The target is UDP-3-O-(3-hydroxymyristoyl)glucosamine N-acyltransferase from a candidate division WOR-3 bacterium, possibly just one domain of it. The site consists mostly of loops, with a helical stretch at one side, and the binder is a nanobody.

Target sequence: MGQGTKIDCLVHIGHNVKIGKNCIIIAQVGIGGSCKIGNSVILAGQVGVKDHIEIGDNSIVYAKSALFKSIPPNAKYSGIPARPHYEVLRVYSKIWHNAKQ

Starting nanobody: QVQLQESGGGLVQAGGSLRLSCAASGSIGIIYTMGWYRQAPGKLRELVAAINSYGSTYYADSVKGRFTISRDNAKNTVYLQMNSLKAEDTAVYYCNADILRGGDVGDYWGQGTQVTVSS

Folding the sequences together gives this model.
């Protein structure tokens, strides 16, 4: 676990996980085994991370998301399954628009 | 409630310079990442530059060497110095911040400022 990383309550970290410097891991995050978390990563509350994935430096996964695939550095992801955040927001907007029809 | 206000956009000749500013105000928690995105007509919004609370920076390849991001934590303000501007830099530029409030991290945006580069 790297220097300056802060981990909140009820976080599960699987075996062989490597976590970089200056990460913020908020409550009830679960990290599967053999993951590599880069530097300055933010995992918001209740995020789940599948085993054997890598999270690039400076990336953010927003609350209640599930990450099933590795993500590049400087990325913002959300949803279940997690995808680029602004793509997710656009899709949700379309879903609720269609639900009104 | 958090507000991000951009300024400094406008019309400039190719090869010229502009400096964008974005100030955060309101019920501000802890600001982790501040940055700039841009969106040209008919294109998706793209990340231009970002700076985290430790001073680490990121630049898109298309702007490296021409743009410089900086941050004044005392003023909760981020700056984008844009030099050697090209027509391809024409876009609406949006300020963005990732802010810890209420025990979790949220994504906040300004209204955008137009940058137009003429030949």
């Amino acid at each position: 676990m790297g220097q300056g990383t802060k981990i909140d309550c009820l976080v599960h970290i699987g075996h062989n996980v490597k976590i970089g410097k200056n990460c913020i891991i908020i409550a009830q995050v679960g990290i599967g085994g053999s993951c590599k978390i880069g530097n300055s990563v933010i995992l918001a509350g209740q995020v789940g991370v599948k085993d054997h994935i890598e999270i690039g430096d400076n990336s953010i996964v927003y609350a209640k998301s599930a990450l099933f695939k590795s993500i590049p550095p400087n990325a913002k992801y959300s949803g279940i399954p997690a995808r680029p955040h602004y793509e997710v927001l656009r899709v949700y907007s379309k879903i609720w628009h269609n639900a009104k029809q | 409630q958090v507000q991000l206000q951009e300024s400094g956009g406008g019309l400039v000749q190719a090869g010229g310079s502009l400096r964008l500013s974005c100030a955060a105000s309101g019920s501000i928690g802890i600001i982790y990442t501040m940055g700039w995105y841009r969106q040209a007509p008919g294109k998706l919004r793209e990340l231009v530059a970002a700076i985290n609370s430790y001073g680490s920076t990121y630049y898109a390849d298309s702007v490296k060497g021409r743009f410089t991001i900086s941050r004044d934590n005392a003023k909760n303000t981020v700056y984008l110095q844009m030099n050697s501007l090209k027509a391809e830099d024409t876009a609406v530029y949006y300020c963005n911040a990732d802010i810890l409030r209420g025990g979790d991290v949220g994504d906040y945006w300004g209204q955008g400022t137009q940058v137009t580069v003429s030949s």

Numbering runs sequentially along each chain, not by an antibody scheme. The site includes the target's Ile24, Ile42, Ile60, Tyr62 and Lys76 in loops and Tyr86 in a helix. All structures and outcomes here are computed predictions; none is measured. Each variant is built on, and compared with, the best design so far, called the incumbent.

Q: How does the nanobody fare with Tyr32→Leu in CDR1?

A: It scores above the starting design and becomes the incumbent. Both side chains rest against the target's Ile24 and Ile42. A compact aliphatic group may fit these greasy neighbours more comfortably, though the unchanged contacts do not establish why.

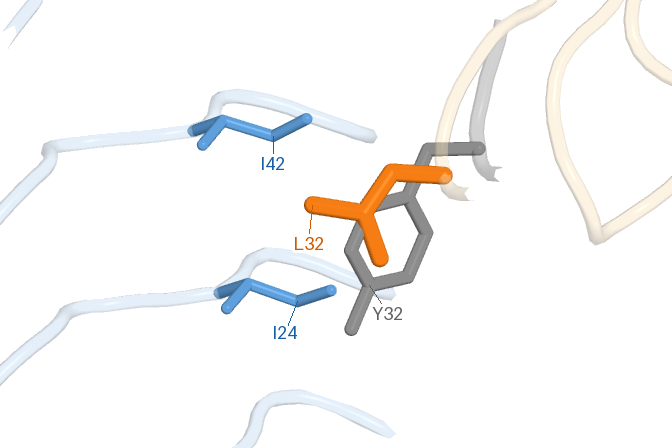
Tyr32→Leu beside target Ile24 and Ile42, with the old side chain gray, the new one orange and target residues blue. Here and below, any dashes link polar atoms that lie close in one sampled model; the text counts only contacts that most of the models share.

Q: What does Asp98→Ile do in CDR3?

A: The variant scores below the incumbent. Aspartate touches the target's Ile60, hydrogen-bonds to its Tyr62 and forms a salt bridge with its Lys76. Isoleucine keeps only the Ile60 contact. Binder Tyr37 picks up a hydrogen bond to that lysine amid other shifts, but apparently cannot replace the carboxylate.

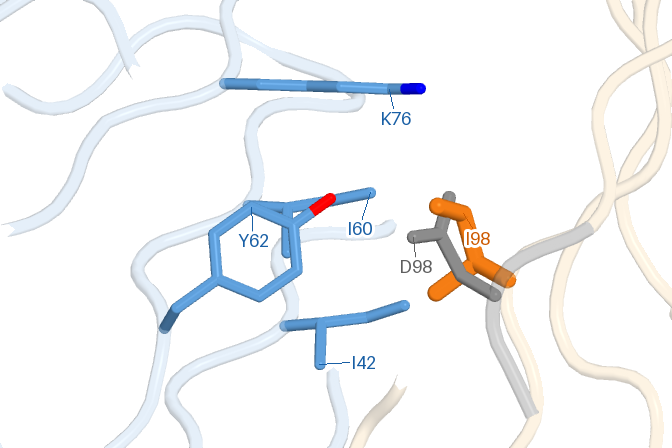
Asp98→Ile with target Ile42, Ile60, Tyr62 and Lys76.

Q: What follows from Tyr54→Asn in CDR2?

A: The result is about level, so the incumbent stays. Ring packing against target Asn22 gives way to a hydrogen bond with target Ser40, while binder Asp104 loses its bond to the backbone of target Gly45. The changes may offset one another, or each may matter little.

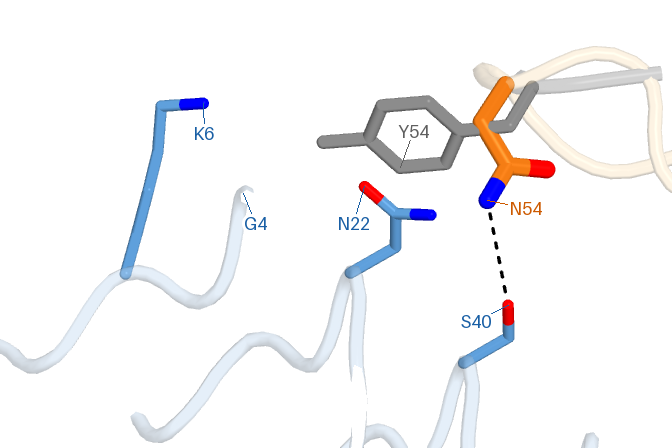
Tyr54→Asn with target Gly4, Lys6, Asn22 and Ser40.

Q: How do Leu100→Ile and Asp107→Asn work together in CDR3?

A: The pair scores below the incumbent and cannot be placed reliably on the target. Beforehand, Leu100 grazes target Ile26, and Asp107 lies against target Tyr62 and pairs with target Lys76. Removing that negative charge is a plausible cause, but the two substitutions are not separated.

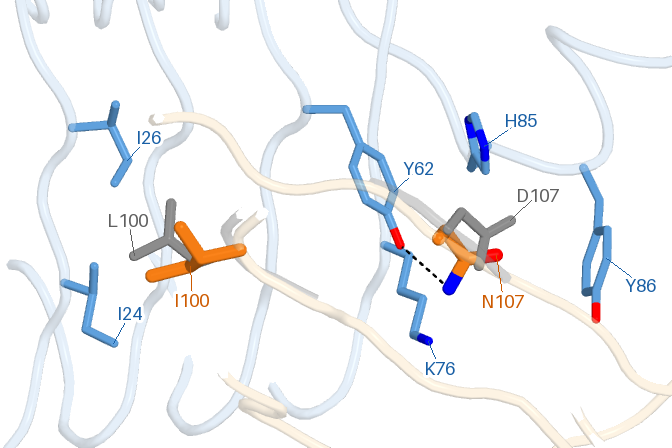
Asp107→Asn and Leu100→Ile with target Ile24, Ile26, Tyr62, Lys76, His85 and Tyr86.

Q: What is the effect of Ser53→Ile in CDR2?

A: It makes no real difference and is not kept. Neither residue holds a lasting contact with the target, so the added hydrophobic surface seems to find no partner.

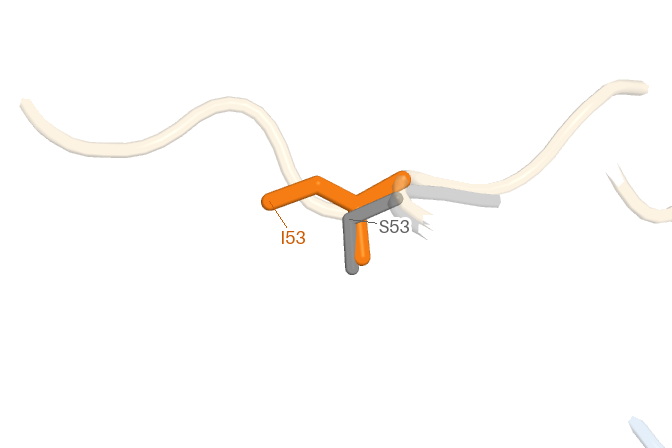
Ser53→Ile, with no target residue near enough to draw.

Q: Where does Val105→Ile in CDR3 leave the design?

A: Roughly where it was, with valine retained. Valine nestles against the target's Ile26, Ile42 and Ala44, whereas isoleucine keeps only Ala44, and binder Asp104 again loses its backbone bond. The position appears to tolerate a slightly larger aliphatic group without profiting from it.

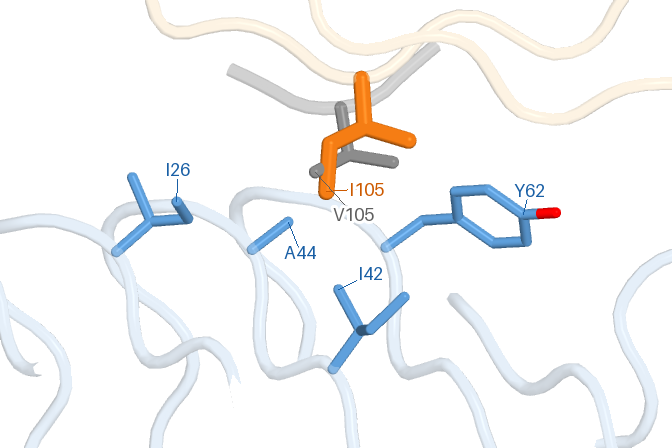
Val105→Ile with target Ile26, Ile42, Ala44 and Tyr62.

Q: What comes of Thr33→Gln in CDR1?

A: This variant scores above the incumbent and replaces it. Threonine only brushes target Ile60, while the longer glutamine also reaches lightly toward target Asn58 and Lys76. Meanwhile, binder Leu32 leaves target Ile24 and binder Asp104 loses its backbone bond. Extra polar reach may help, but such faint contacts explain little.

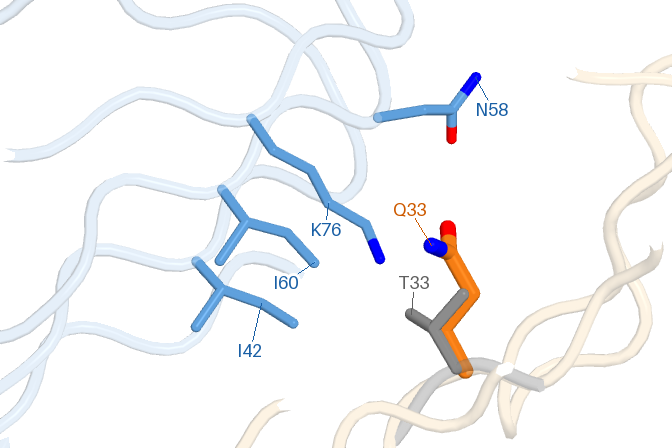
Thr33→Gln with target Ile42, Asn58, Ile60 and Lys76.

Q: How does Asp98→Ser compare?

A: It scores below the incumbent. Short, neutral serine only skims the target's Ile60, Tyr62 and Lys76, giving up aspartate's hydrogen bond and salt bridge. Binder Asp107 gains a bond to that tyrosine but stops packing against target Tyr86. Polarity alone seems insufficient at position 98.

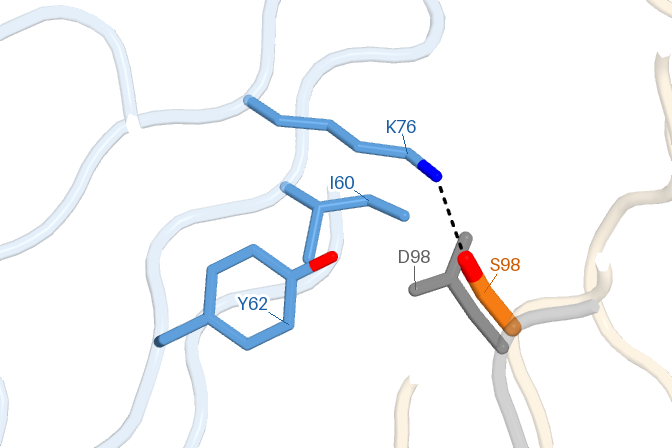
Asp98→Ser with target Ile60, Tyr62 and Lys76.

Q: What happens with Asn96→Ser plus Asp107→Pro in CDR3?

A: The design scores far below the incumbent. Asn96's hydrogen bond and Asp107's salt bridge to target Lys76 both vanish. Target Tyr86 loses its hydrogen bond and packing with Asp107, as well as its contact with framework Trp109, and proline retains only target Tyr62. Dismantling this polar network probably explains the drop, though each substitution's share is unknown.

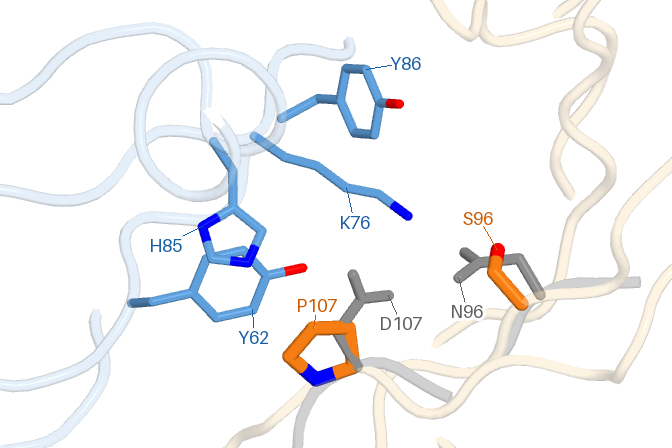
Asp107→Pro and Asn96→Ser with target Tyr62, Lys76, His85 and Tyr86.

Q: What does Asn52→Pro bring to CDR2?

A: It scores below the incumbent. Asparagine hydrogen-bonds to target Ser40, whereas proline just grazes target Asn58. The backbone of binder Tyr54 takes over the bond to Ser40, so that loss is an incomplete explanation. Proline may constrain the loop while offering little contact in return.

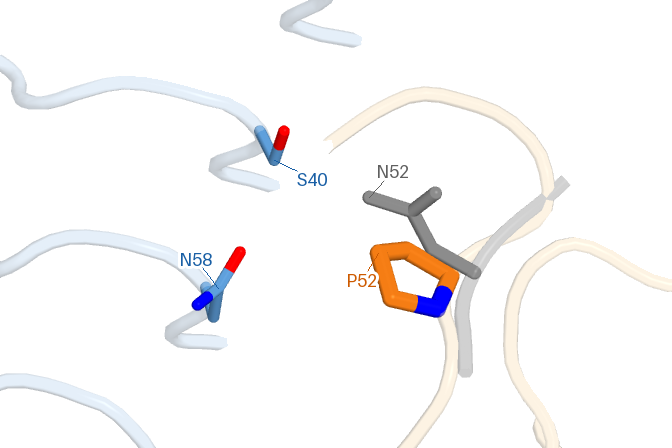
Asn52→Pro with target Ser40 and Asn58.

Q: How does Leu100→His perform?

A: The variant scores below the incumbent. Histidine sits more closely against target Ile26 than leucine does, so more contact is not necessarily better. A polar ring may be a poor match for this hydrophobic neighbour.

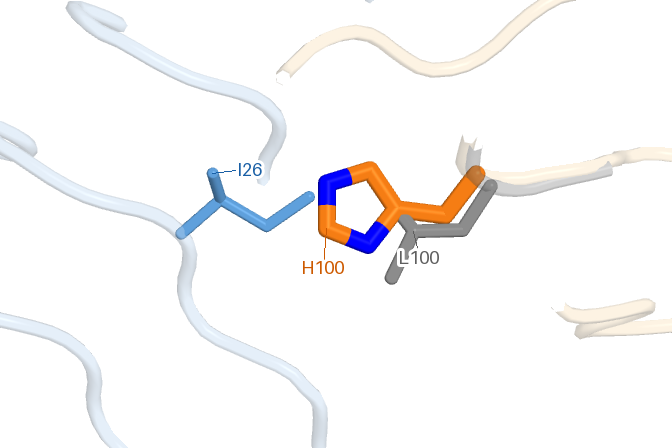
Leu100→His with target Ile26.

Q: What about Asp98→Trp?

A: It scores far below the incumbent, with no dependable binding pose. A bulky, neutral ring cannot reproduce aspartate's salt bridge to target Lys76, and it probably crowds the space beside target Ile60 and Tyr62.

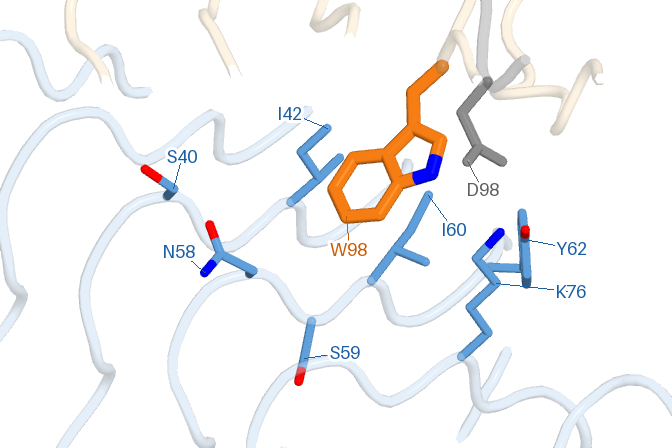
Asp98→Trp with target Ser40, Ile42, Asn58, Ser59, Ile60, Tyr62 and Lys76.

Q: How does CDR2 respond to Asn52→Phe with Ser53→Arg?

A: The pair scores far above the incumbent, and both substitutions carry forward. Phenylalanine trades the hydrogen bond to target Ser40 for packing against target Asn58 and Asn74, whose flat amides can lie against a ring. Arginine brushes target Ile24, where serine had no stable partner, and binder Leu100 now settles against that isoleucine. Broader packing is a reasonable explanation, but neither substitution can be credited alone.

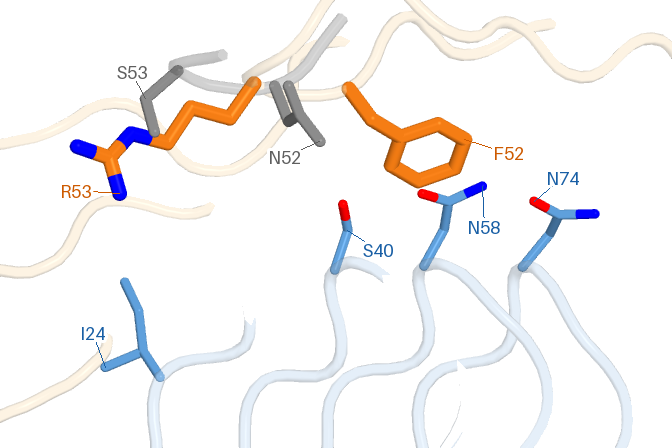
Asn52→Phe and Ser53→Arg with target Ile24, Ser40, Asn58 and Asn74.

Q: What results from Val105→Trp?

A: This variant scores far below the incumbent, and its position on the target becomes uncertain. Valine by now lies against target Tyr62. Since isoleucine was tolerated earlier, tryptophan is probably too large for the space.

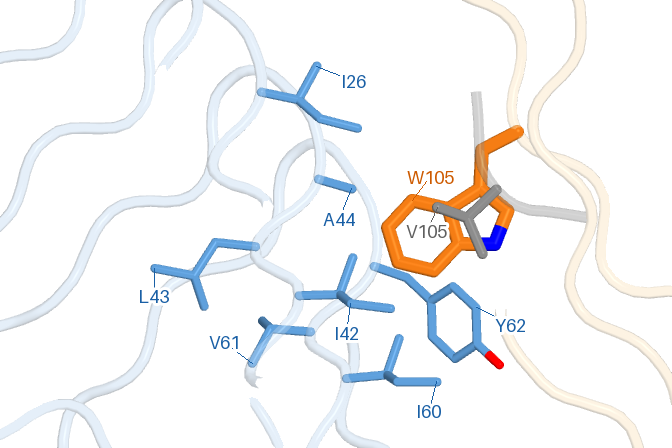
Val105→Trp with target Ile26, Ile42, Leu43, Ala44, Ile60, Val61 and Tyr62.

Q: How do Phe52→Tyr and Val105→Ser fare together?

A: They score far below the incumbent. Tyrosine stays against target Asn58 and hydrogen-bonds to target Asn74 instead of packing on it. Serine gives up valine's snug contact with target Tyr62, only skimming it and target Ala44. Lost hydrophobic packing at 105 could be responsible, but so could the added hydroxyl at 52.

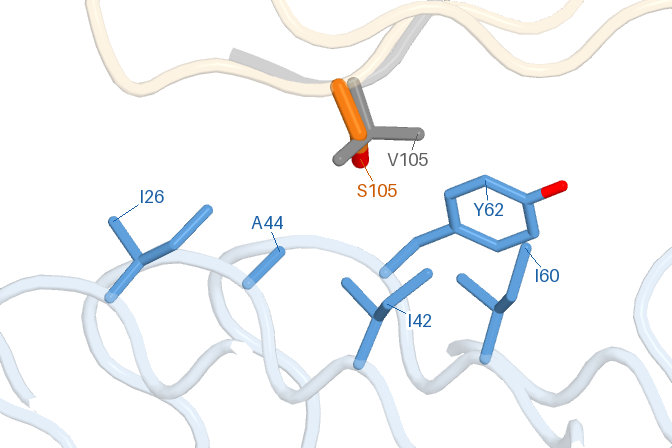
Val105→Ser with target Ile26, Ile42, Ala44, Ile60 and Tyr62.

Q: What does Asp98→Glu change?

A: The design scores far below the incumbent. Glutamate preserves the hydrogen bond to target Tyr62 and the salt bridge to target Lys76, and it packs against both as well as target Ile60. However, binder Leu100 leaves target Ile24, and binder Val105 leaves Tyr62. The extra methylene seems to displace CDR3, suggesting that length matters along with charge.

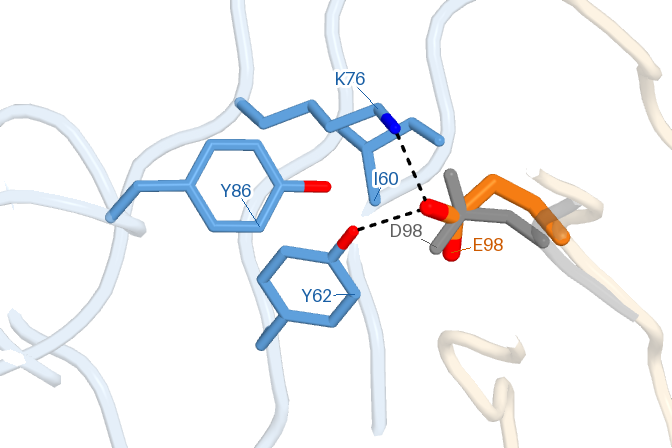
Asp98→Glu with target Ile60, Tyr62, Lys76 and Tyr86.

Q: Where does Tyr54→Ser land?

A: About even with the incumbent, which stays. Serine loses the packing against target Asn22 and lightly touches target Ser40 and Asn58. Binder Arg53 bonds to the backbone of Asn22 and leans on target Ile24, while binder Tyr58 leaves target Asn74. As with asparagine here, the ring appears replaceable.

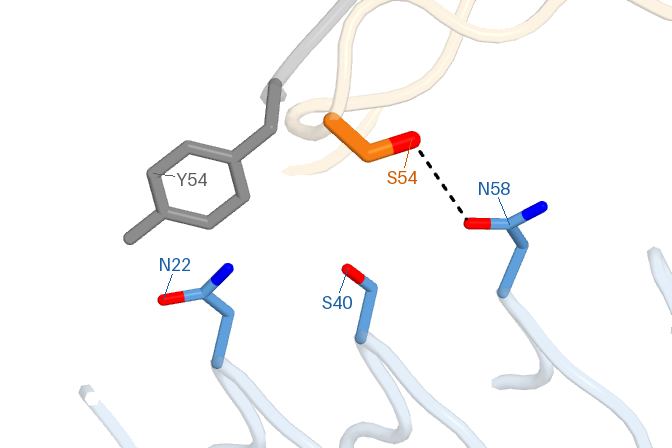
Tyr54→Ser with target Asn22, Ser40 and Asn58.

Q: What is the outcome of Thr57→Ile in CDR2?

A: It is effectively a tie, and threonine remains. Neither side chain engages the target consistently, which fits the lack of effect.

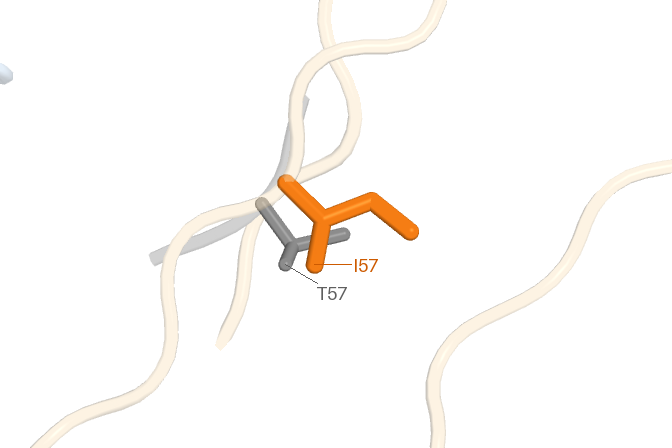
Thr57→Ile, with no target residue within drawing range.

The best design overall carries Tyr32→Leu, Thr33→Gln, Asn52→Phe and Ser53→Arg. It scores far above the starting nanobody, and its interface is predicted with confidence.

Final nanobody: QVQLQESGGGLVQAGGSLRLSCAASGSIGIILQMGWYRQAPGKLRELVAAIFRYGSTYYADSVKGRFTISRDNAKNTVYLQMNSLKAEDTAVYYCNADILRGGDVGDYWGQGTQVTVSS

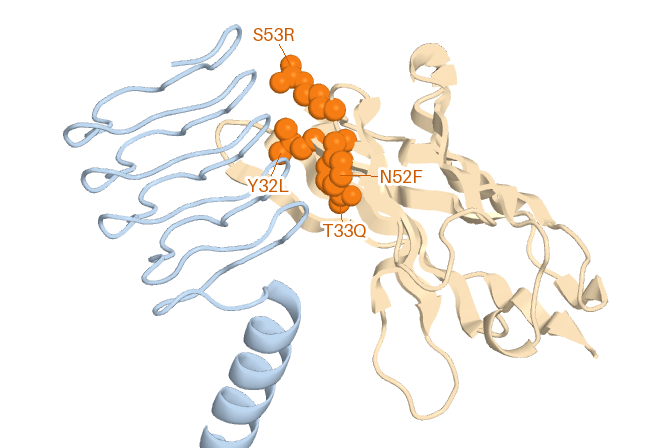
The final complex, with the target pale blue, the binder pale orange and side chains that differ from the start shown as orange spheres.

The predictions favor a binder with a precise polar core in CDR3. Binder Asp98 supplies a short carboxylate for target Tyr62 and Lys76, and every replacement tried scores lower. Binder Asn96 and Asp107 also engage that lysine, with Asp107 bonding to target Tyr86. Both look worth keeping, although they are changed only in paired substitutions.

Around that core, the predictions favor modest aliphatic side chains: binder Leu32 against target Ile42, Leu100 against target Ile24, and Val105 against target Tyr62. They also favor glutamine at binder position 33, and Phe52 together with Arg53, the ring covering target Asn58 and Asn74. Framework Tyr37 and Trp109 rest on target Tyr86 and framework Leu44 on target Arg90, though none is tested. Binder positions 54 and 57 appear tolerant.

The changes to avoid in the binder are neutralizing or lengthening Asp98, stripping away the partners of target Lys76, and placing tryptophan at 105, histidine at 100 or proline at 52. The combination of Tyr52 and Ser105 is also strongly disfavored in the predictions.